User: What surface of the target does this antibody Fv cover? The target is Replication factor A protein 3 from Agaricomycetes, possibly a single domain of it.

Target sequence: MAEHVSTRVNSARLPQYVGRTVRLACKVLKLQGETALVEASDGGQVHVRLTRDANVTDTYIEVIGSVLDESTIKMMACINMGSHLNMQLVNDTIELVHDPRFMGRIF

Starting antibody: VH: QVQLVQSGAEVKKPGSSVKVSCKASGYTFTNDKIHWVRQAPGQGLEWMGIINVKYRVRYYNQRFKGRVTITADESTSTAYMELSSLRSEDTAVYYCARQELYDIESIYWGQGTLVTVSS VL: DIVMTQTPLSLSVTPGQPASISCRSSQSLLVVDGENLLHWYLQKPGQSPQLLIYKASNRASGVPDRFSGSGSGTDFTLKISRVEAEDVGVYYCMQSLLHPYTFGQGTKLEIK

Predicted complex (target, then binder):
């Protein structure tokens, strides 16, 4: 059963999702007022426009937001995820979810 | 021992292309980033771009916009950098450098490849 | 792009004397987790660059303890407590915070 809310992505997939709501697991690199620089699960850099009410406290977070362009997300919500996250496992899982050959197709 | 072995020196004419290879020895590409850095004679280091080998994610320095292509072949543990529309100012030593995906301290450099562009 | 500025660009040192090289970045390299994404490389004559110091102050494996790095934010320093003949070459700082990664101009260290 598929969830119809928002899709998890890495940085490489952002161009496909411009104008749509996504979930991005990432490591926070810098907080600069109204923006954050983050590193996605595939190592790509993403700029996040923070909400006024954003409570970014952890090194690892999941950003829920709308994709503005190939490297920028406007935050809608943030889930703080602690000081450790296995980004290789996260990224491998994201790539499996997006592979139509793997998801229910046998050749 | 981890080693990166690059292809040999090349002499090229303006307007042509060059493709430099960088082969890992003593390990297999797994969770690696491969950087490409060049150095013109008597000049400093200039970062050209990077590939995340496993996920095939690429980033290029925009100063080379449209002229550089970085690729990798996991089955042969070889990364490639191709520079097109060569000019005399592209004469340089080209280095590859291997880094584990999240670990800057694990970086290893190839021996360098001299590319000379002359008419 | 983050501009990295090294001073001096050339340094001539009597063997056994200390040396100090400064690197300034156009933006803070300090990450939220407390690390500085600033690294020092040495390129000896005829060789590939080699990592000396990573994340401002951490000595890479095999690097003698006469090399030390310090600084945070935008200002960083590499020190050699006692210069030896094998230390000749060009020293580069490099930032890995933001693509494109950028190097300083280099500091050529020579022995008097």
């Amino acid at each position: 059963m598929a969830e119809h809310v928002s899709t998890r992505v890495n940085s490489a997939r952002l161009p496909q999702y411009v104008g749509r709501t996504v979930r991005l697991a990432c490591k926070v690199l810098k907080l600069q007022g109204e923006t954050a620089l983050v590193e996605a699960s595939d190592g790509g850099q993403v700029h996040v426009r923070l909400t006024r009410d954003a409570n970014v406290t952890d090194t690892y977070i999941e950003v829920i937001g709308s994709v503005l362009d190939e490297s920028t997300i406007k935050m809608m919500a943030c889930i703080n995820m602690g000081s450790h996250l296995n980004m290789q496992l996260v990224n491998d899982t994201i790539e499996l979810v997006h592979d139509p050959r793997f998801m229910g197709r046998i050749f | 021992q981890v080693q990166l072995v690059q292809s040999g020196a090349e002499v090229k004419k303006p307007g042509s292309s060059v493709k430099v290879s960088c082969k890992a020895s003593g390990y297999t590409f797994t969770n690696d980033k491969i950087h490409w850095v060049r150095q013109a004679p008597g000049q400093g280091l200039e970062w050209m771009g990077i590939i995340n080998v496993k996920y095939r994610v690429r980033y290029y320095n925009q100063r080379f916009k449209g002229r550089v292509t970085i690729t990798a072949d996991e089955s042969t543990s070889t990364a490639y950098m191709e520079l097109s529309s060569l000019r005399s100012e592209d004469t340089a030593v080209y280095y590859c450098a291997r880094q584990e995906l999240y670990d800057i301290e694990s970086i290893y450099w190839g021996q360098g490849t001299l590319v000379t562009v002359s008419s | 792009d983050i501009v990295m500025t090294q001073t001096p660009l050339s340094l001539s040192v009597t063997p056994g004397q200390p040396a100090s090289i400064s690197c300034r970045s156009s933006q803070s390299l300090l990450v939220v987790d407390g690390e500085n994404l600033l690294h020092w490389y040495l390129q000896k004559p005829g060789q590939s660059p080699q990592l000396l110091i990573y994340k401002a102050s951490n000595r890479a494996s095999g690097v003698p303890d006469r090399f030390s790095g310090s600084g945070s934010g935008t200002d960083f320093t590499l020190k050699i407590s006692r210069v030896e003949a094998e230390d000749v070459g060009v020293y580069y700082c490099m930032q890995s915070l933001l693509h494109p990664y950028t190097f300083g101009q280099g500091t050529k260290l020579e022995i008097k």

Reply: It covers a patch of strands, loops and helix. The light chain lies on the target's strands, around K27 to K30, L37 and Q45. The heavy chain covers the target's loop at S41 and D42 and the helix bearing M87, Q88, N91 and D92. Numbering is sequential along each chain. All structures and binding outcomes here come from computation, not experiment.

User: What happens with heavy-chain N31Q and Y59I?

Reply: Heavy-chain N31 rests against target Q88 and hydrogen-bonds to it, while Y59 bonds to target S11 and lies on G44. The pair brings a large predicted loss, with no reliable placement of the antibody. Isoleucine lacks the tyrosine hydroxyl and glutamine moves the amide outward, so either could be responsible. The starting design remains the current lead.

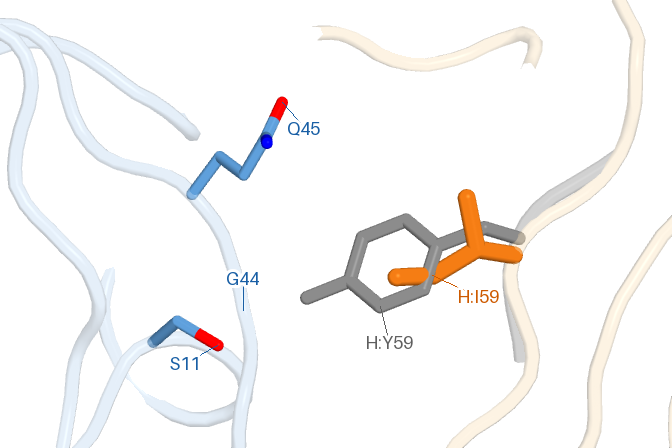
Heavy-chain Y59I is overlaid on the earlier pose, with the old side chain gray, the new one orange and target S11, G44 and Q45 blue. The close-ups each come from a single predicted structure, whose polar contacts are dashed; the description keeps to bonds found in a majority of the models.

User: And heavy-chain L101V with I104P?

Reply: Neither CDR-H3 residue has a steady target contact beforehand. The modelled interface improves, and this variant becomes the current lead. V101 grazes target D42 and G43, while P104 makes no lasting contact. Heavy-chain Y55 trades packing on target N91 for A12, and heavy-chain N52 and K54 lose their bonds to target D42 and D92, respectively. A smaller side chain and a rigid proline may settle the loop, but their effects cannot be separated here.

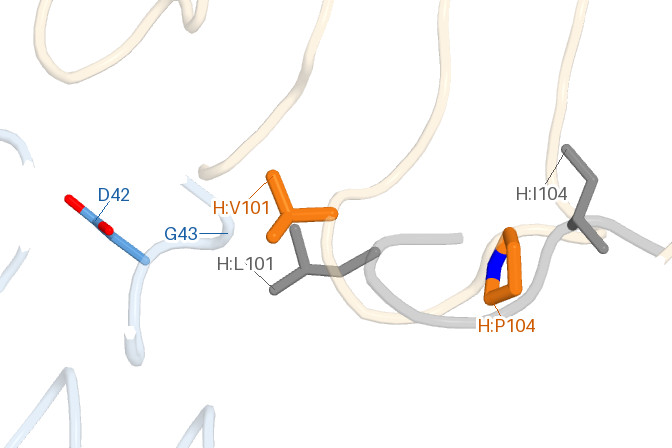
Heavy-chain L101V and I104P appear with target D42 and G43.

User: What about heavy-chain Y102F plus light-chain L98G?

Reply: Heavy-chain Y102 hydrogen-bonds to the backbone of target S41 and sits against S41, M87 and Q88. Light-chain L98 only brushes target L37 and Q45. The modelled interface deteriorates sharply, leaving no trustworthy pose. Removing the hydroxyl may release an anchor, though glycine could also loosen CDR-L3.

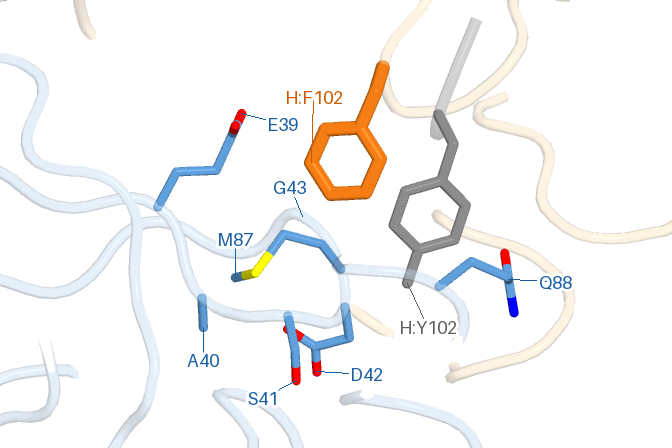
Heavy-chain Y102F is shown beside target E39 to G43, M87 and Q88.

User: How does light-chain L97D fare alone?

Reply: In the current lead, this leucine's backbone hydrogen-bonds to target Q45. The predicted loss is large, and the binding arrangement becomes uncertain. Aspartate keeps the same backbone groups, so the side chain apparently matters. A short, charged group may be costly to shield from water here, even with target K30 nearby.

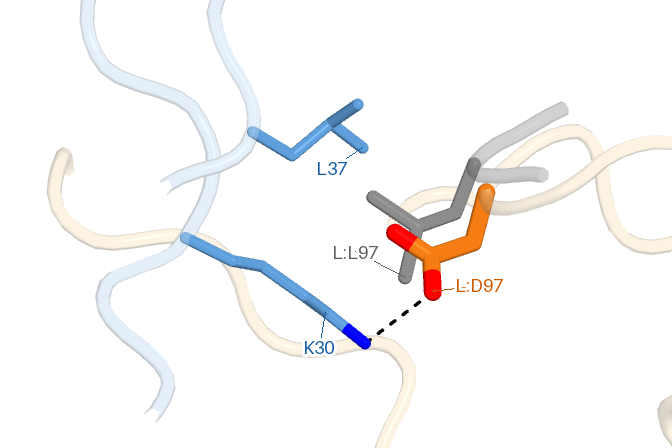
Light-chain L97D is drawn with target K30 and L37.

User: What do heavy-chain Y55R and light-chain H99L do?

Reply: Heavy-chain Y55 nestles against target A12, D42 and E95 and hydrogen-bonds to N91, while light-chain H99 just reaches target Q45. Together they give a large predicted loss and no dependable pose. Arginine might seem suited to acidic neighbours, but it probably cannot reproduce the ring's fit. The light-chain mutation may contribute too.

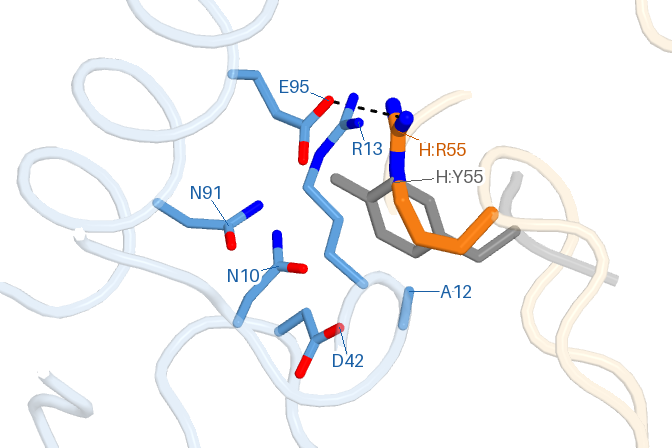
Heavy-chain Y55R appears among target N10, A12, R13, D42, N91 and E95.

User: And light-chain V31A?

Reply: This CDR-L1 valine leans on target L29. The modelled interface deteriorates. Alanine hardly reaches that leucine, suggesting that lost hydrophobic contact outweighs additions elsewhere, including hydrogen bonds from heavy-chain N52 to target D42 and light-chain Q27 to target K30.

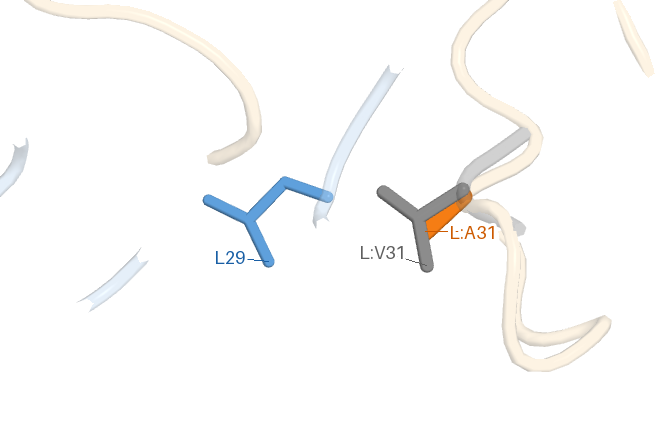
Light-chain V31A is shown next to target L29.

User: What follows from heavy-chain K54R?

Reply: The lysine has no steady target contact in the current lead. The mutation yields a predicted gain and is carried forward. Arginine lightly touches target N91, D92 and E95, and neighbouring heavy-chain Y55 gains hydrogen bonds to target N10 and E95. Its broad, positive tip plausibly suits this acidic helix face and helps position the tyrosine.

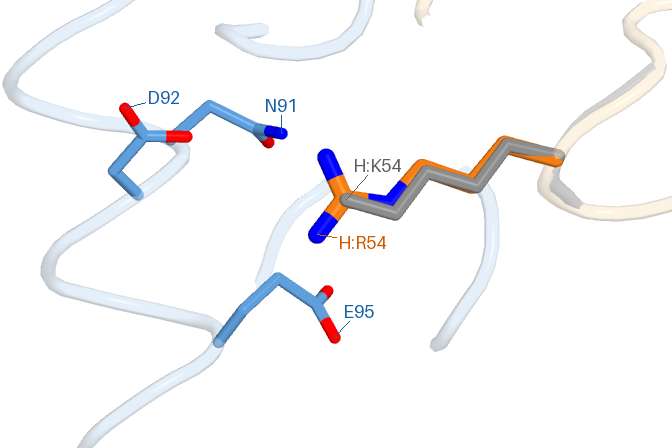
Heavy-chain K54R is drawn beside target N91, D92 and E95.

User: How about heavy-chain K33F?

Reply: This CDR-H1 lysine donates a hydrogen bond to the backbone of target G43. The result is a predicted loss. Phenylalanine lies against that glycine but cannot supply the bond. Heavy-chain Y55 also loses its bonds to target N10 and E95, and heavy-chain Y102 its packing on target S41, so the bulky ring may displace both tyrosines.

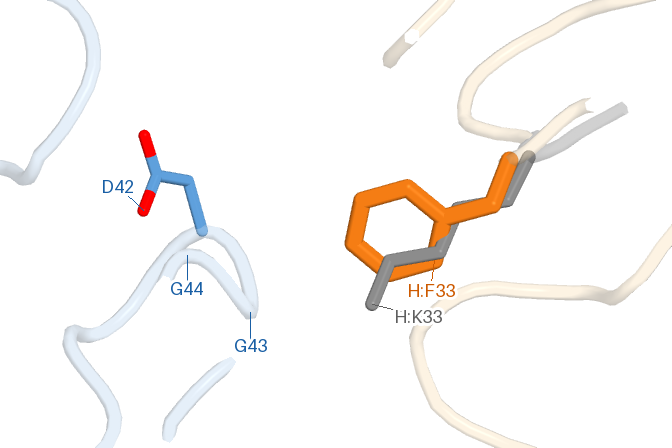
Heavy-chain K33F appears with target D42, G43 and G44.

User: What happens with heavy-chain Y55F and Y102G together?

Reply: Y55 now bonds to target N10, N91 and E95 while contacting A12 and D42. Y102 spans target S41, M87 and Q88. The modelled interface deteriorates severely, and no convincing pose emerges. One mutation removes a hydroxyl and the other a whole side chain, probably weakening both anchors, though their shares are unknown.

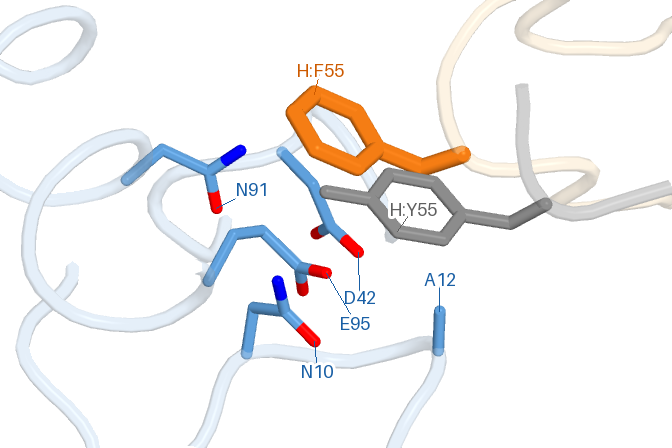
Heavy-chain Y55F is shown among target N10, A12, D42, N91 and E95.

User: And heavy-chain Y55H with light-chain L97Y?

Reply: Heavy-chain Y55 holds that same network, while light-chain L97 rests on target K30 and bonds through its backbone to Q45. A large predicted loss follows, with the antibody's position unresolved. Histidine may be too short for the tyrosine's partners, or the new light-chain ring may crowd the target's strands.

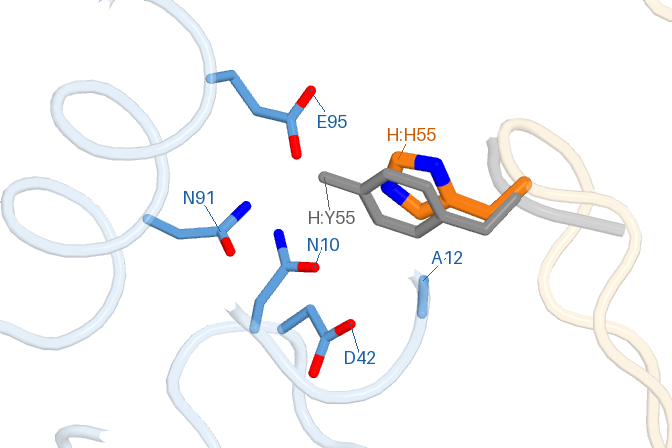
Heavy-chain Y55H is overlaid on the earlier pose near target N10, A12, D42, N91 and E95.

User: What about heavy-chain Y102T and light-chain L30E?

Reply: Heavy-chain Y102 links target S41 with M87 and Q88, and the backbone of light-chain L30 bonds to target K30. The predicted loss is large, with no pose firm enough to read contacts from. Threonine probably cannot span the target's loop and helix, and glutamate could disturb the shape of CDR-L1.

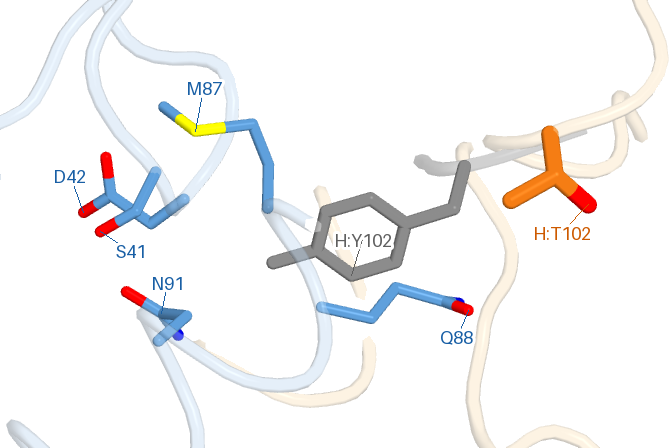
Heavy-chain Y102T is drawn with target S41, D42, M87, Q88 and N91.

User: How do heavy-chain R54Y and V101A fare?

Reply: Both original residues make only glancing contacts, R54 with target N91, D92 and E95, and V101 with target D42 and G43. The modelled interface deteriorates greatly and lacks a reliable pose. Such light contacts do not explain this well, although lost charge attraction or reduced loop support might.

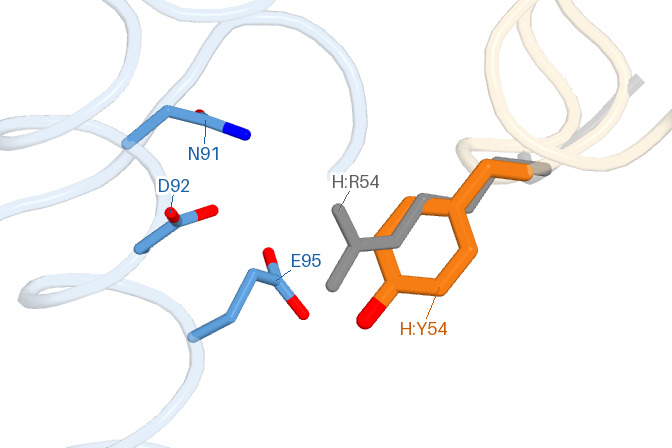
Heavy-chain R54Y appears beside target N91, D92 and E95.

User: And heavy-chain R54T with V57I?

Reply: R54 skims the target's acidic helix, and V57 sits on target A12. This variant produces a large predicted loss. Threonine makes no steady contact, while isoleucine touches both target A12 and D42. Heavy-chain N52 regains its bond to target D42, but heavy-chain K33 loses target G43, and heavy-chain Y55 its bonds to target N10 and E95. The extra packing seemingly cannot offset the disrupted polar network.

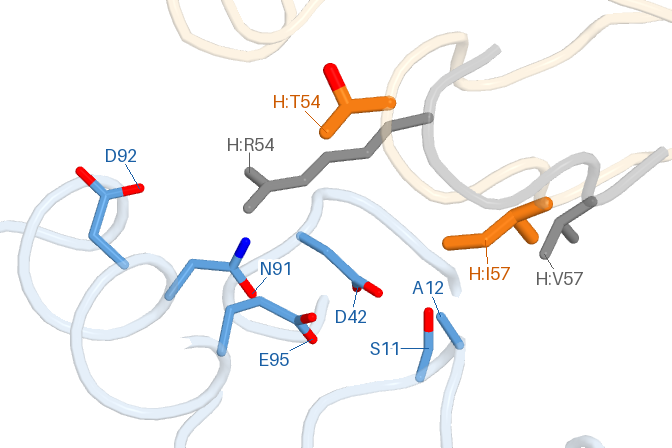
Heavy-chain R54T and V57I are shown with target S11, A12, D42, N91, D92 and E95.

User: What comes of heavy-chain N52P plus light-chain L98H?

Reply: Heavy-chain N52 grazes target D42, as light-chain L98 does target L37. Here the modelled interface deteriorates steeply. Proline has no steady contact, and histidine still only brushes target L37. Hydrogen bonds disappear from heavy-chain Y55 to target N10 and E95, and from light-chain S28 to target K30. Proline may distort CDR-H2, but histidine could share the blame.

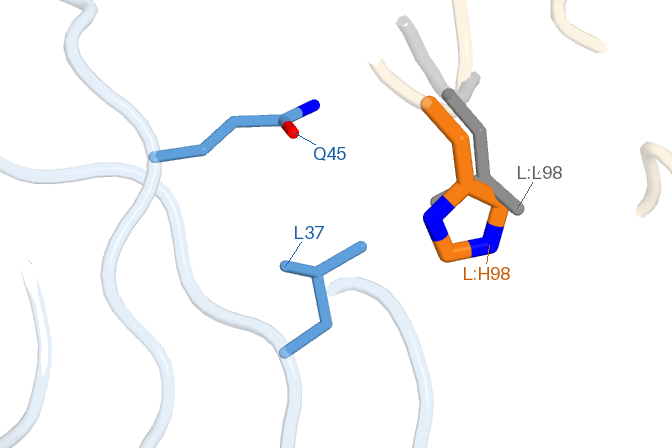
Light-chain L98H is drawn near target L37 and Q45.

User: What if heavy-chain R54K and V101L restore the starting residues?

Reply: R54 lightly touches the target's helix, and V101 the target's D42 and G43. Reverting them gives a predicted loss. Leucine presses on target D42, but lysine has no stable partner, and heavy-chain Y55 again loses its bonds to target N10 and E95. This fits arginine supporting the tyrosine, without isolating the effect of heavy-chain position 101.

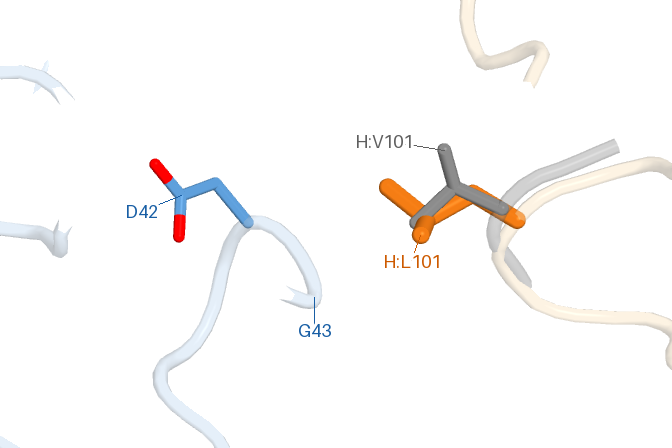
Heavy-chain V101L appears next to target D42 and G43.

User: How about light-chain V31I and H99R?

Reply: V31 lies against target L29, whereas H99 now has no steady contact. The modelled interface improves, making this variant the current lead. Isoleucine keeps the contact with target L29, arginine finds no consistent partner, and heavy-chain K33 loses its bond to target G43. Fuller hydrophobic packing would fit the earlier alanine result, but an indirect contribution from arginine remains possible.

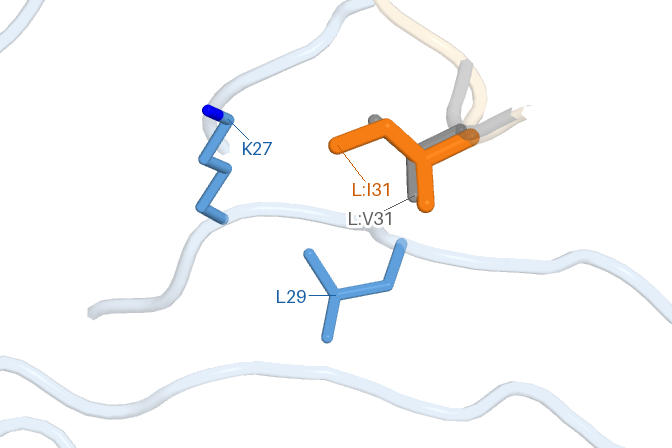
Light-chain V31I is shown with target K27 and L29.

User: And heavy-chain D32S with E105D?

Reply: Neither residue steadily touches the target. The pair causes a large predicted loss, so the current lead stands. The replacements make no lasting contacts either, and heavy-chain Y55 loses its bond to target N10. The contacts leave the size of this effect unexplained.

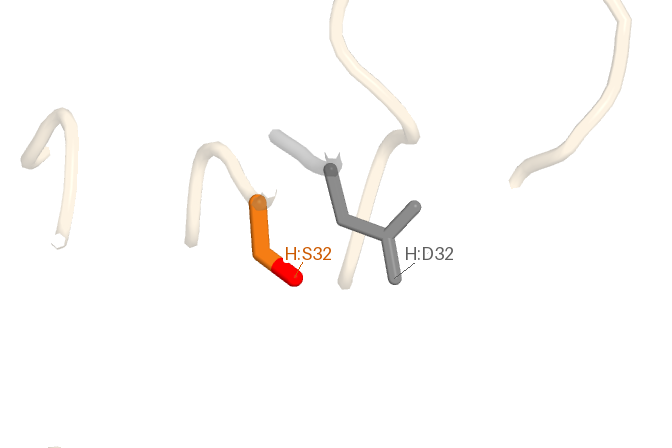
Heavy-chain D32S is shown with no target residue close enough to draw.

User: Which design is best overall?

Reply: It carries heavy-chain K54R, L101V and I104P with light-chain V31I and H99R. Together they give a large predicted gain over the start and a confidently modelled interface.

Final antibody: VH: QVQLVQSGAEVKKPGSSVKVSCKASGYTFTNDKIHWVRQAPGQGLEWMGIINVRYRVRYYNQRFKGRVTITADESTSTAYMELSSLRSEDTAVYYCARQEVYDPESIYWGQGTLVTVSS VL: DIVMTQTPLSLSVTPGQPASISCRSSQSLLIVDGENLLHWYLQKPGQSPQLLIYKASNRASGVPDRFSGSGSGTDFTLKISRVEAEDVGVYYCMQSLLRPYTFGQGTKLEIK

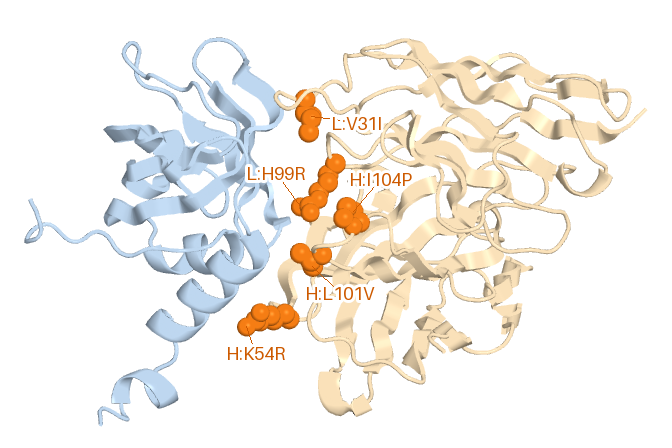
The whole final complex shows the target in pale blue, the antibody in pale orange and the mutated side chains as orange spheres.

User: So what does this target want from a binder?

Reply: The predictions favor tyrosines at heavy-chain 55 and 102, combining ring packing with hydrogen bonding. Y55 bonds to target N10, N91 and E95, while Y102 joins the target's S41 backbone to M87 and Q88. Every variant replacing either shows a large predicted loss, though always alongside another mutation. Arginine is favored at heavy-chain 54 beside the acidic helix, as is the pairing of heavy-chain V101 and P104.

On the target's strands, the models favor branched hydrophobic side chains, with light-chain I31 and V32 on target L29 and light-chain L97 on target K30. Acidic light-chain D33 and E35 form salt bridges with target K27, and the CDR-L1 backbone bonds to target L29 and K30.

The predictions argue against aspartate at light-chain 97, alanine at light-chain 31 and phenylalanine at heavy-chain 33. They also favor leaving the hydrogen bonds of heavy-chain Y55 undisturbed, which calls for care even at loop positions with no steady target contact.